# Shaping a minibinder against DsrE

The target is the bacterial sulfur reduction protein DsrE, or possibly a single domain of it.

Target sequence: MELTMIICQNVPEVIWNAFRLANMMLEEMDDVSIFLNGPSVKYQDLDSEQFPLNELAKIFTLSEGRLFA

Starting minibinder: SGYLISLIESGSFPVPDPSKGPVPFIIILSPDRDERRRLKAALKRRYPGVPVLALRGELNSEIGDRIERAARAVSRNPAAADSLQALLEEYEN

This is the structural model for those sequences.
Amino acid sequence: MELTMIICQNVPEVIWNAFRLANMMLEEMDDVSIFLNGPSVKYQDLDSEQFPLNELAKIFTLSEGRLFA
Amino acid sequence: SGYLISLIESGSFPVPDPSKGPVPFIIILSPDRDERRRLKAALKRRYPGVPVLALRGELNSEIGDRIERAARAVSRNPAAADSLQALLEEYEN
Repeated sequence: MELTMIICQNVPEVIWNAFRLANMMLEEMDDVSIFLNGPSVKYQDLDSEQFPLNELAKIFTLSEGRLFA
Repeated sequence: SGYLISLIESGSFPVPDPSKGPVPFIIILSPDRDERRRLKAALKRRYPGVPVLALRGELNSEIGDRIERAARAVSRNPAAADSLQALLEEYEN
């Protein structure tokens, strides 16, 4: 399956769940692209212990996920 | 959002080729109804054979877990893609 997600908001839980879904699909050998639109472009500022966005984004790109902004 | 719509209409937006194997899906996560409508319309005009689902953008852990389970089923059996699409449509406005 090939998935593209367009993320248009800066809510940490939403971005966290989007990366969780993306990484699960990459583990299943699917192709995933994420396009960061608007306020989500600065998701790295939203990183936290509860929502480890930077860690999940690193796994995403190391797993050949395609991240755009 | 005008920038993103311009990318979509020019063909510069990174969407997988729908003529190749796996069924492509596009999900829009936005709290803005007008933004969801504009992006969905532009994507459907540019990629008419590709399912586009515009969610309100609240993707909490319960909803995320359901979507993950459904996506995993598609990876094991492509025929389950209709079930994933139906699930995503539950969270469309």

Every structure and binding outcome described here is a computational prediction, with no measurement behind it.

## Around the target's first strand and E28

If we make P22I in the starting binder, do we lose affinity? No, predicted affinity is kept. The binder's P22 sits in a loop against the target's M1 and E2. Isoleucine holds on to M1 alone, while the binder's P14 gains a backbone hydrogen bond to target T4. The trade appears even, and the starting design remains the incumbent, the best so far.

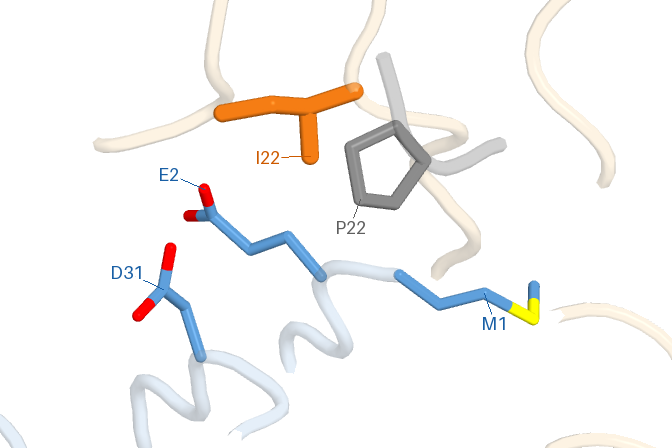
P22I, with the old side chain in gray, the new one in orange and target residues M1, E2 and D31 in blue. In every panel, a dashed line is a polar contact in that particular model; the text goes by what most predictions agree on, which may be fewer bonds.

What is the expected affinity change for the I28F variant? A large decrease. I28, in the binder's first strand, only grazes target I6 and C8. Phenylalanine presses against I6, but the binder's P22 loses contact with target E2. The ring may be too bulky for a strand that pairs closely with the target's backbone, so isoleucine stays.

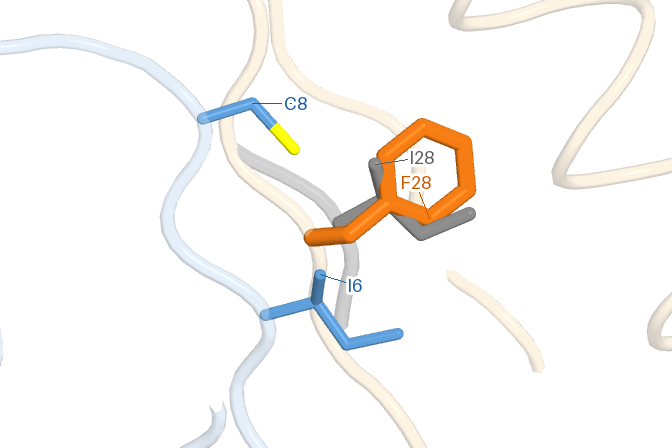
I28F beside target residues I6 and C8.

What happens to binding when the binder carries R72M? It probably stays level. R72, in the binder's third helix, lies against target M24 and forms a salt bridge with target E28. Methionine gives up both and simply rests against E28, while binder P22 slips off target E2. This salt bridge looks dispensable, but the incumbent stands.

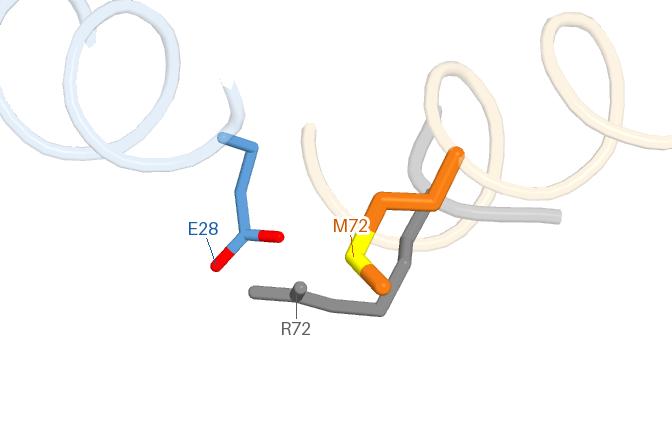
R72M near target E28, with the old binder laid onto the new pose.

Is predicted binding worse or better with P22R? Better. Arginine keeps proline's contacts with target M1 and E2, then reaches further to hydrogen-bond with the backbone of target M29 and form a salt bridge with target D31. Elsewhere, binder P14 bonds to target T4 and binder R72 settles against target E28. Isoleucine also brought the P14 bond without benefit, so arginine's reach and charge are the likelier cause. P22R is carried forward.

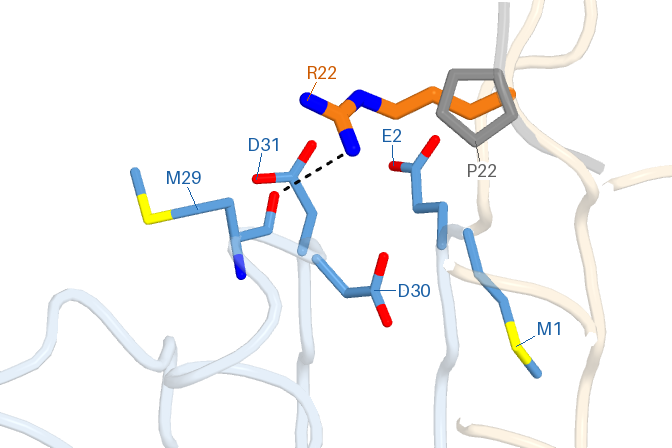
P22R among target residues M1, E2, M29, D30 and D31.

Does R76K undermine what the incumbent already does well? Yes, modelled binding weakens. R76, on the binder's third helix, forms a salt bridge with target E28, whereas lysine finds no lasting partner. The charge is the same, which suggests that arginine's longer reach and broad, forked tip matter here. R76 is retained.

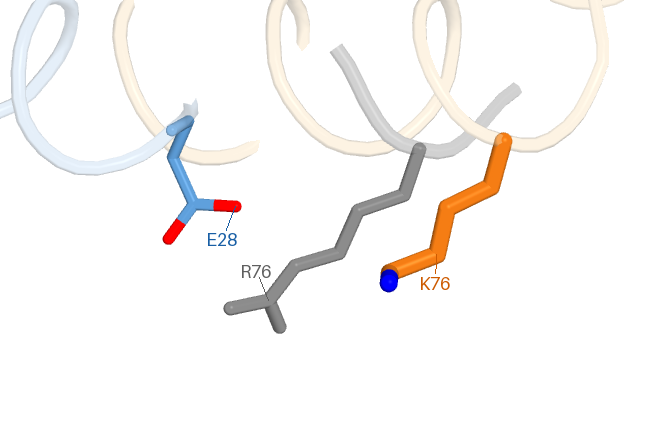
R76K and the target's E28.

Would F25V make the binder stick better? No, it is predicted to bind worse. F25, in the binder's first strand, leans on target M1 and pairs through its backbone with target E2 and T4. Valine preserves all this and adds contact with target L3, while binder P16 meets target T4. The contacts don't explain the loss, and the mutation is dropped.

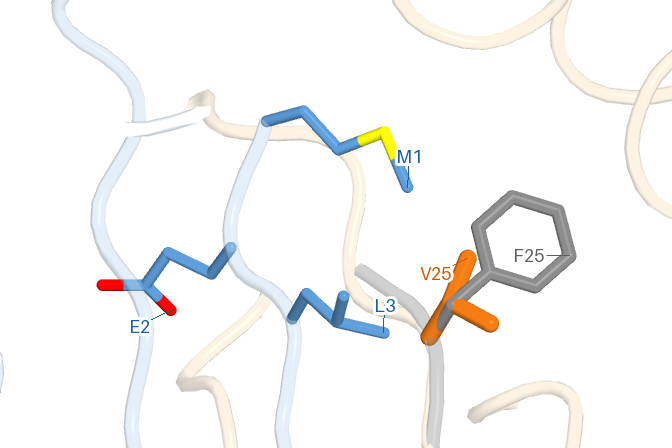
F25V next to target residues M1, E2 and L3.

## From the target's C8 into its helix

If we make L39K, do we lose affinity? No, computed affinity holds. L39, in the binder's second helix, hardly reaches target C8. Lysine lies against C8 and hydrogen-bonds to target N37, but the binder's E35 loses its own bond to N37. One partner seems to replace another, and the incumbent is unchanged.

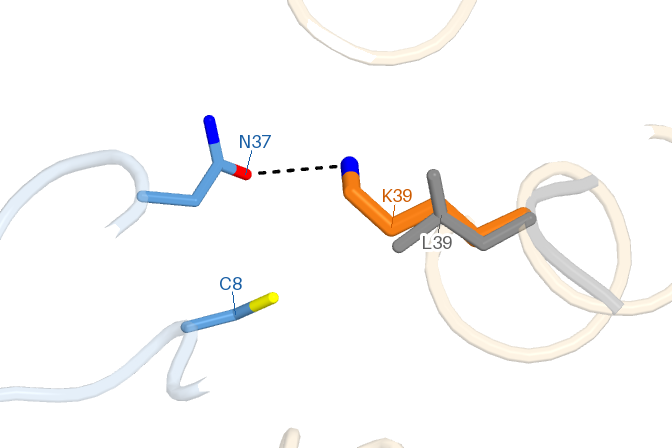
L39K with target residues C8 and N37.

What affinity change should we expect from G57T? None to speak of. The binder's loop residue G57 skims target Q9 and V14, and threonine makes no consistent contact at all. The added side chain apparently has nothing to grip, so glycine stays.

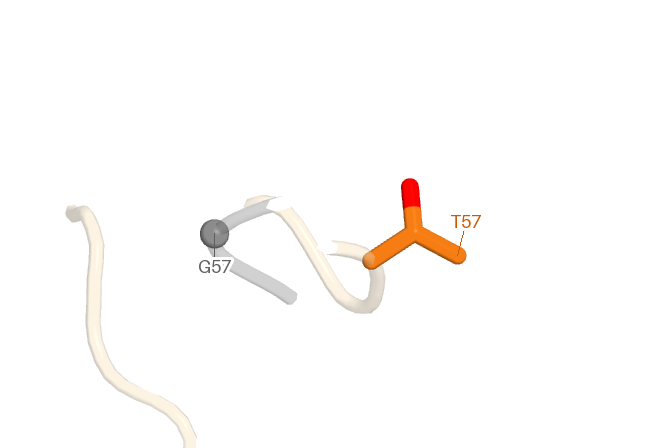
G57T, with the old binder laid onto the new pose and no target residue close enough to draw.

What happens to binding when the binder carries E58I? It probably deteriorates. E58, in the same loop, only brushes target V14. Isoleucine nestles against target N17 and A18 and makes a backbone hydrogen bond to N17, and the binder's third helix gains contacts too. However, binder L59 loses its backbone bond to N17, and binder P14 and E35 lose their bonds to target T4 and N37. The new packing may shift the binder at the expense of existing bonds. The incumbent keeps E58.

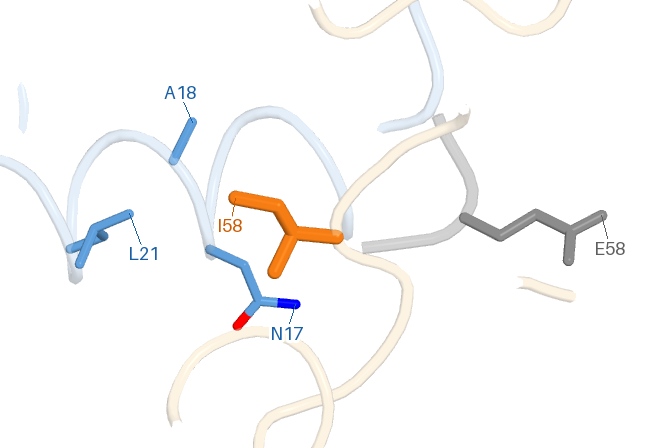
E58I by target N17, A18 and L21, with the old binder superimposed on the new pose.

## The target's methionines and sheet

Is binding worse or better with L84F? Better, by prediction. Both residues touch target M1 from the binder's fourth helix. The new contacts appear elsewhere: binder P16 meets target L3 and T4, and binder A71 meets target M25. The larger ring may fill the space beside M1 more fully and help seat the whole binder. L84F joins P22R in the incumbent.

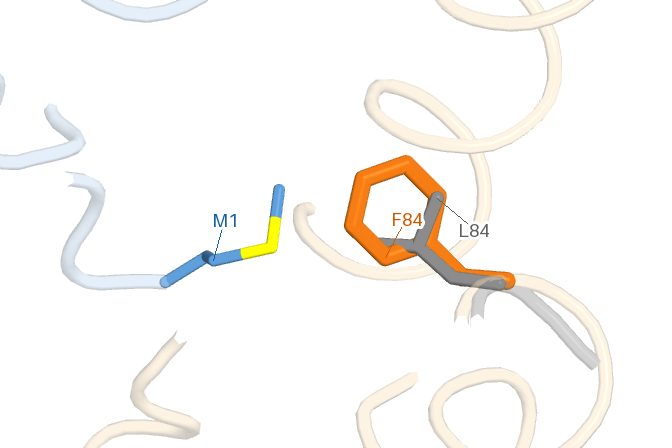
L84F against the target's M1.

Does R72I undermine the incumbent's hold on the target? No, it keeps pace in the prediction. Isoleucine retains arginine's packing against target M24 and E28 without the salt bridge, and binder E68 picks up target L21. As in the methionine round, a nonpolar side chain seems sufficient but offers no advantage, so R72 remains.

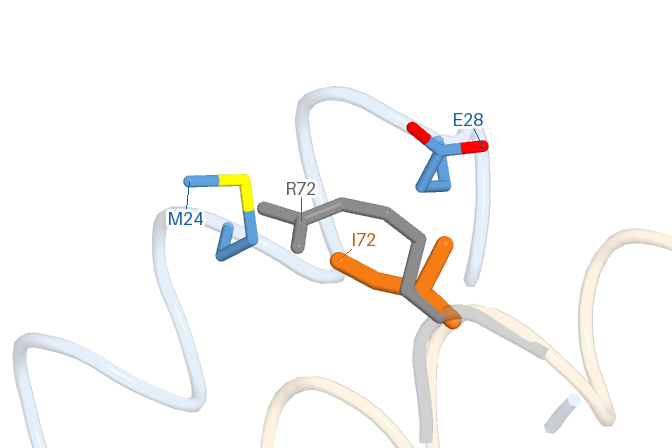
R72I alongside target residues M24 and E28.

Does F25L help the binder stick? No, expected binding is worse. Like valine, leucine keeps the contact with target M1 and the backbone bonds to E2 and T4, and adds target L3. Both smaller, aliphatic replacements fall short, which suggests that the aromatic ring supplies bulk or shape that supports the strand. F25 stays.

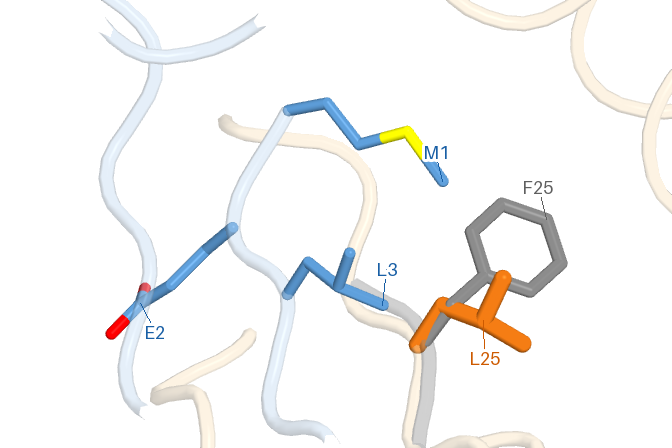
F25L beside the target's M1, E2 and L3.

If we make F13Y, do we lose affinity? Yes, predicted affinity falls. From a binder loop, either ring covers target T4, I6 and F35. With tyrosine, though, binder P14 loses its backbone bond to T4 and binder P16 leaves target L3. The added hydroxyl may sit poorly on this mostly nonpolar patch and nudge the loop aside. Phenylalanine is kept.

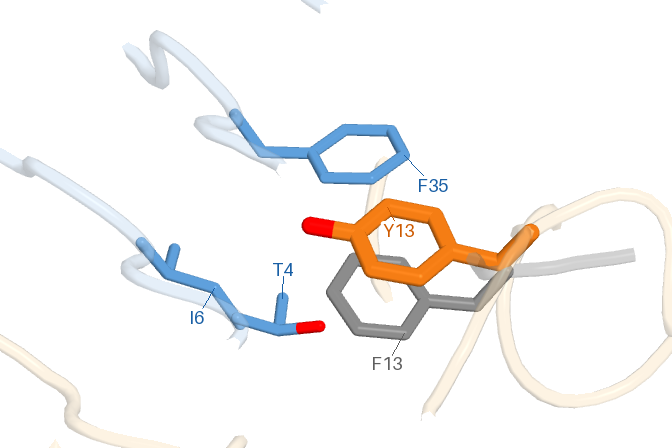
F13Y over target residues T4, I6 and F35.

## The target's helix and the ends of the paired strand

What is the expected affinity change for E68L? A steep decrease. E68, in the binder's third helix, forms a salt bridge with target R20 and touches target M24. Leucine contacts M24 and M25 but cannot pair with R20. Despite some gains near the target's N-terminus, binder P16, G57 and L59 lose contacts with target L3, Q9 and V14, respectively. The charge pair plausibly anchors this side of the interface, and E68 stays.

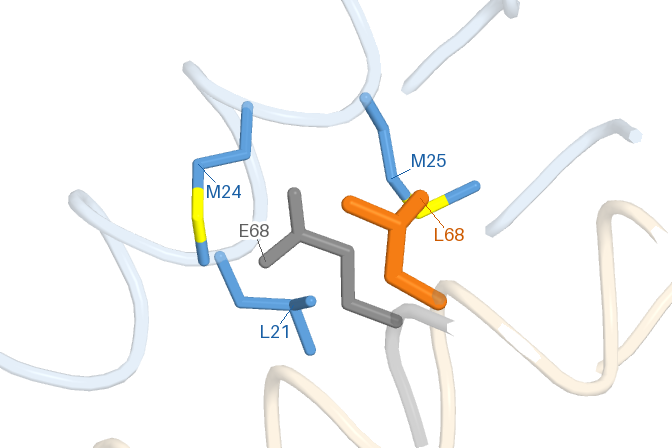
E68L near target L21, M24 and M25, with the old binder overlaid on the new pose.

What becomes of binding with P24D? It probably deteriorates sharply. P24, at the start of the binder's first strand, makes only glancing contact with target E2. Aspartate lies against M1 and E2 and hydrogen-bonds to the E2 backbone. The strand gains further packing, but the binder's P14 and P16 lose their hold on target T4, and P16 on L3 as well. A negative charge beside E2 may be unfavorable enough to disturb that loop. The mutation is discarded.

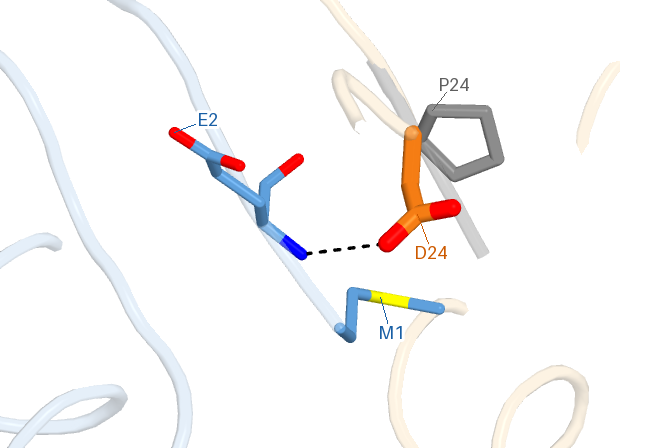
P24D with target residues M1 and E2.

Is modelled binding worse or better with P31L? Neither. Proline and leucine both rest on target Q9 from the loop after the binder's first strand. Binder E58 gains contact with target V14, while binder G57 loses a backbone bond to Q9. These shifts seem to cancel, leaving the incumbent in place.

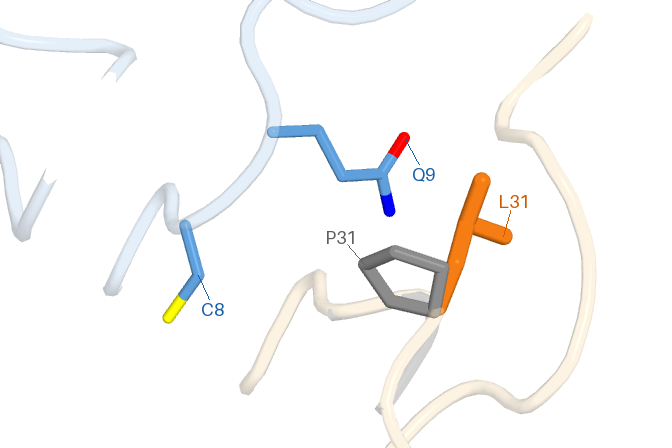
P31L next to target residues C8 and Q9.

Does V15A undermine what the incumbent does well? No, it builds on it, with better predicted binding. The binder's V15 scarcely touches target T4, and alanine is only marginally in contact with E2 and T4, so the contacts offer no clear explanation. Perhaps a smaller side chain lets this loop settle more comfortably. V15A enters the incumbent.

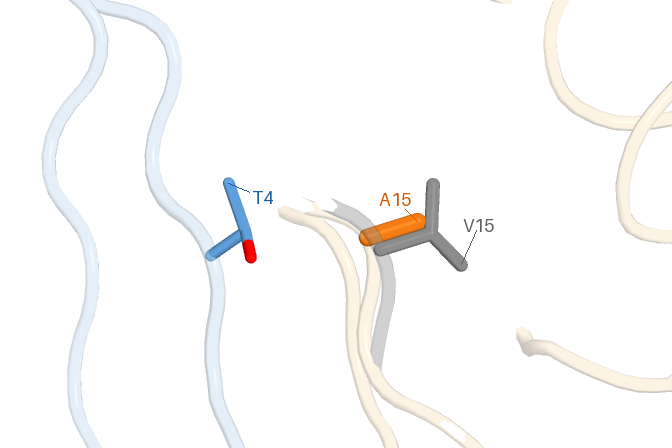
V15A near the target's T4.

Would S61Q make the binder stick better? No, computed binding stays roughly where it was. S61, at the start of the binder's third helix, hydrogen-bonds to target E13 through both backbone and side chain. Glutamine keeps the backbone bond and exchanges the other for packing against target W16. That looks like a fair swap, and serine stays.

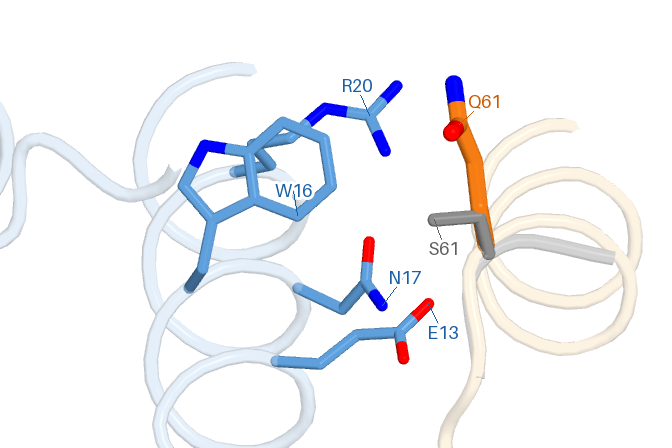
S61Q among target residues E13, W16, N17 and R20.

If we make P24V, do we lose affinity? No, it is predicted to hold. Like proline, valine only skims target E2. Binder R22 and V23 rearrange around target M1, while binder K20 loses its salt bridge to E2 and binder P16 leaves target L3. This tolerance suggests that aspartate's trouble comes from its own chemistry more than from removing proline. The incumbent keeps P24.

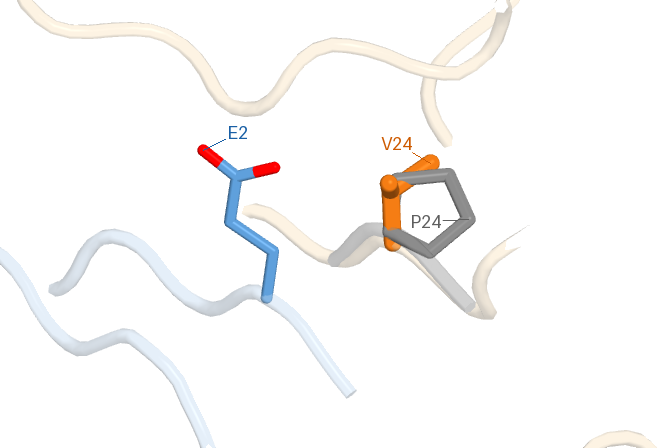
P24V beside the target's E2.

## The whole interface

The best design carries V15A, P22R and L84F, and its predicted binding is far better than that of the start, with a confidently modelled interface.

Final sequence: SGYLISLIESGSFPAPDPSKGRVPFIIILSPDRDERRRLKAALKRRYPGVPVLALRGELNSEIGDRIERAARAVSRNPAAADSFQALLEEYEN

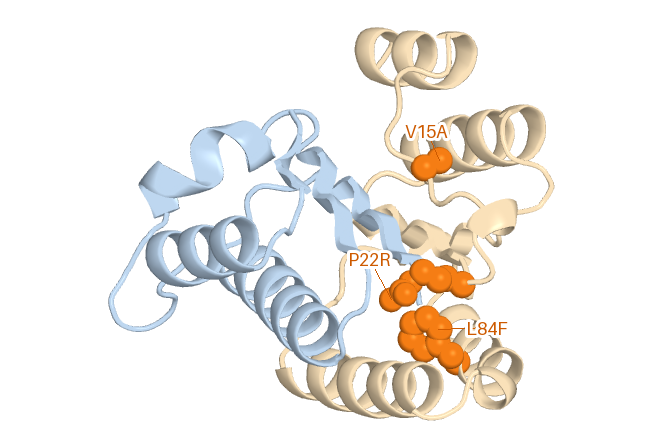
The final complex, with the target in pale blue, the binder in pale orange and the side chains changed by V15A, P22R and L84F as orange spheres.

The predictions favor a binder built around backbone pairing, with its V23, F25, I27 and L29 running along the target from E2 to C8. Around that strand they favor phenylalanine: binder F13 on the target's T4, I6 and F35, and binder F25 and F84 beside target M1. A small alanine is preferred to valine at binder position 15.

Charged side chains do best where they reach a partner, as binder R22 does with target D31, E68 with target R20, and R76 with target E28. Binder position 72 also accepts methionine or isoleucine, and positions 31, 39, 57 and 61 tolerate the replacements tried.

In the binder, the predictions argue against a bulky ring at 28, aspartate at 24, tyrosine at 13, smaller aliphatic residues at 25, lysine at 76, and hydrophobic replacements for the glutamates at 58 and 68. Several of these add local contacts while loosening others further away, so new packing is most promising when it leaves the existing hydrogen bonds and loop contacts in place.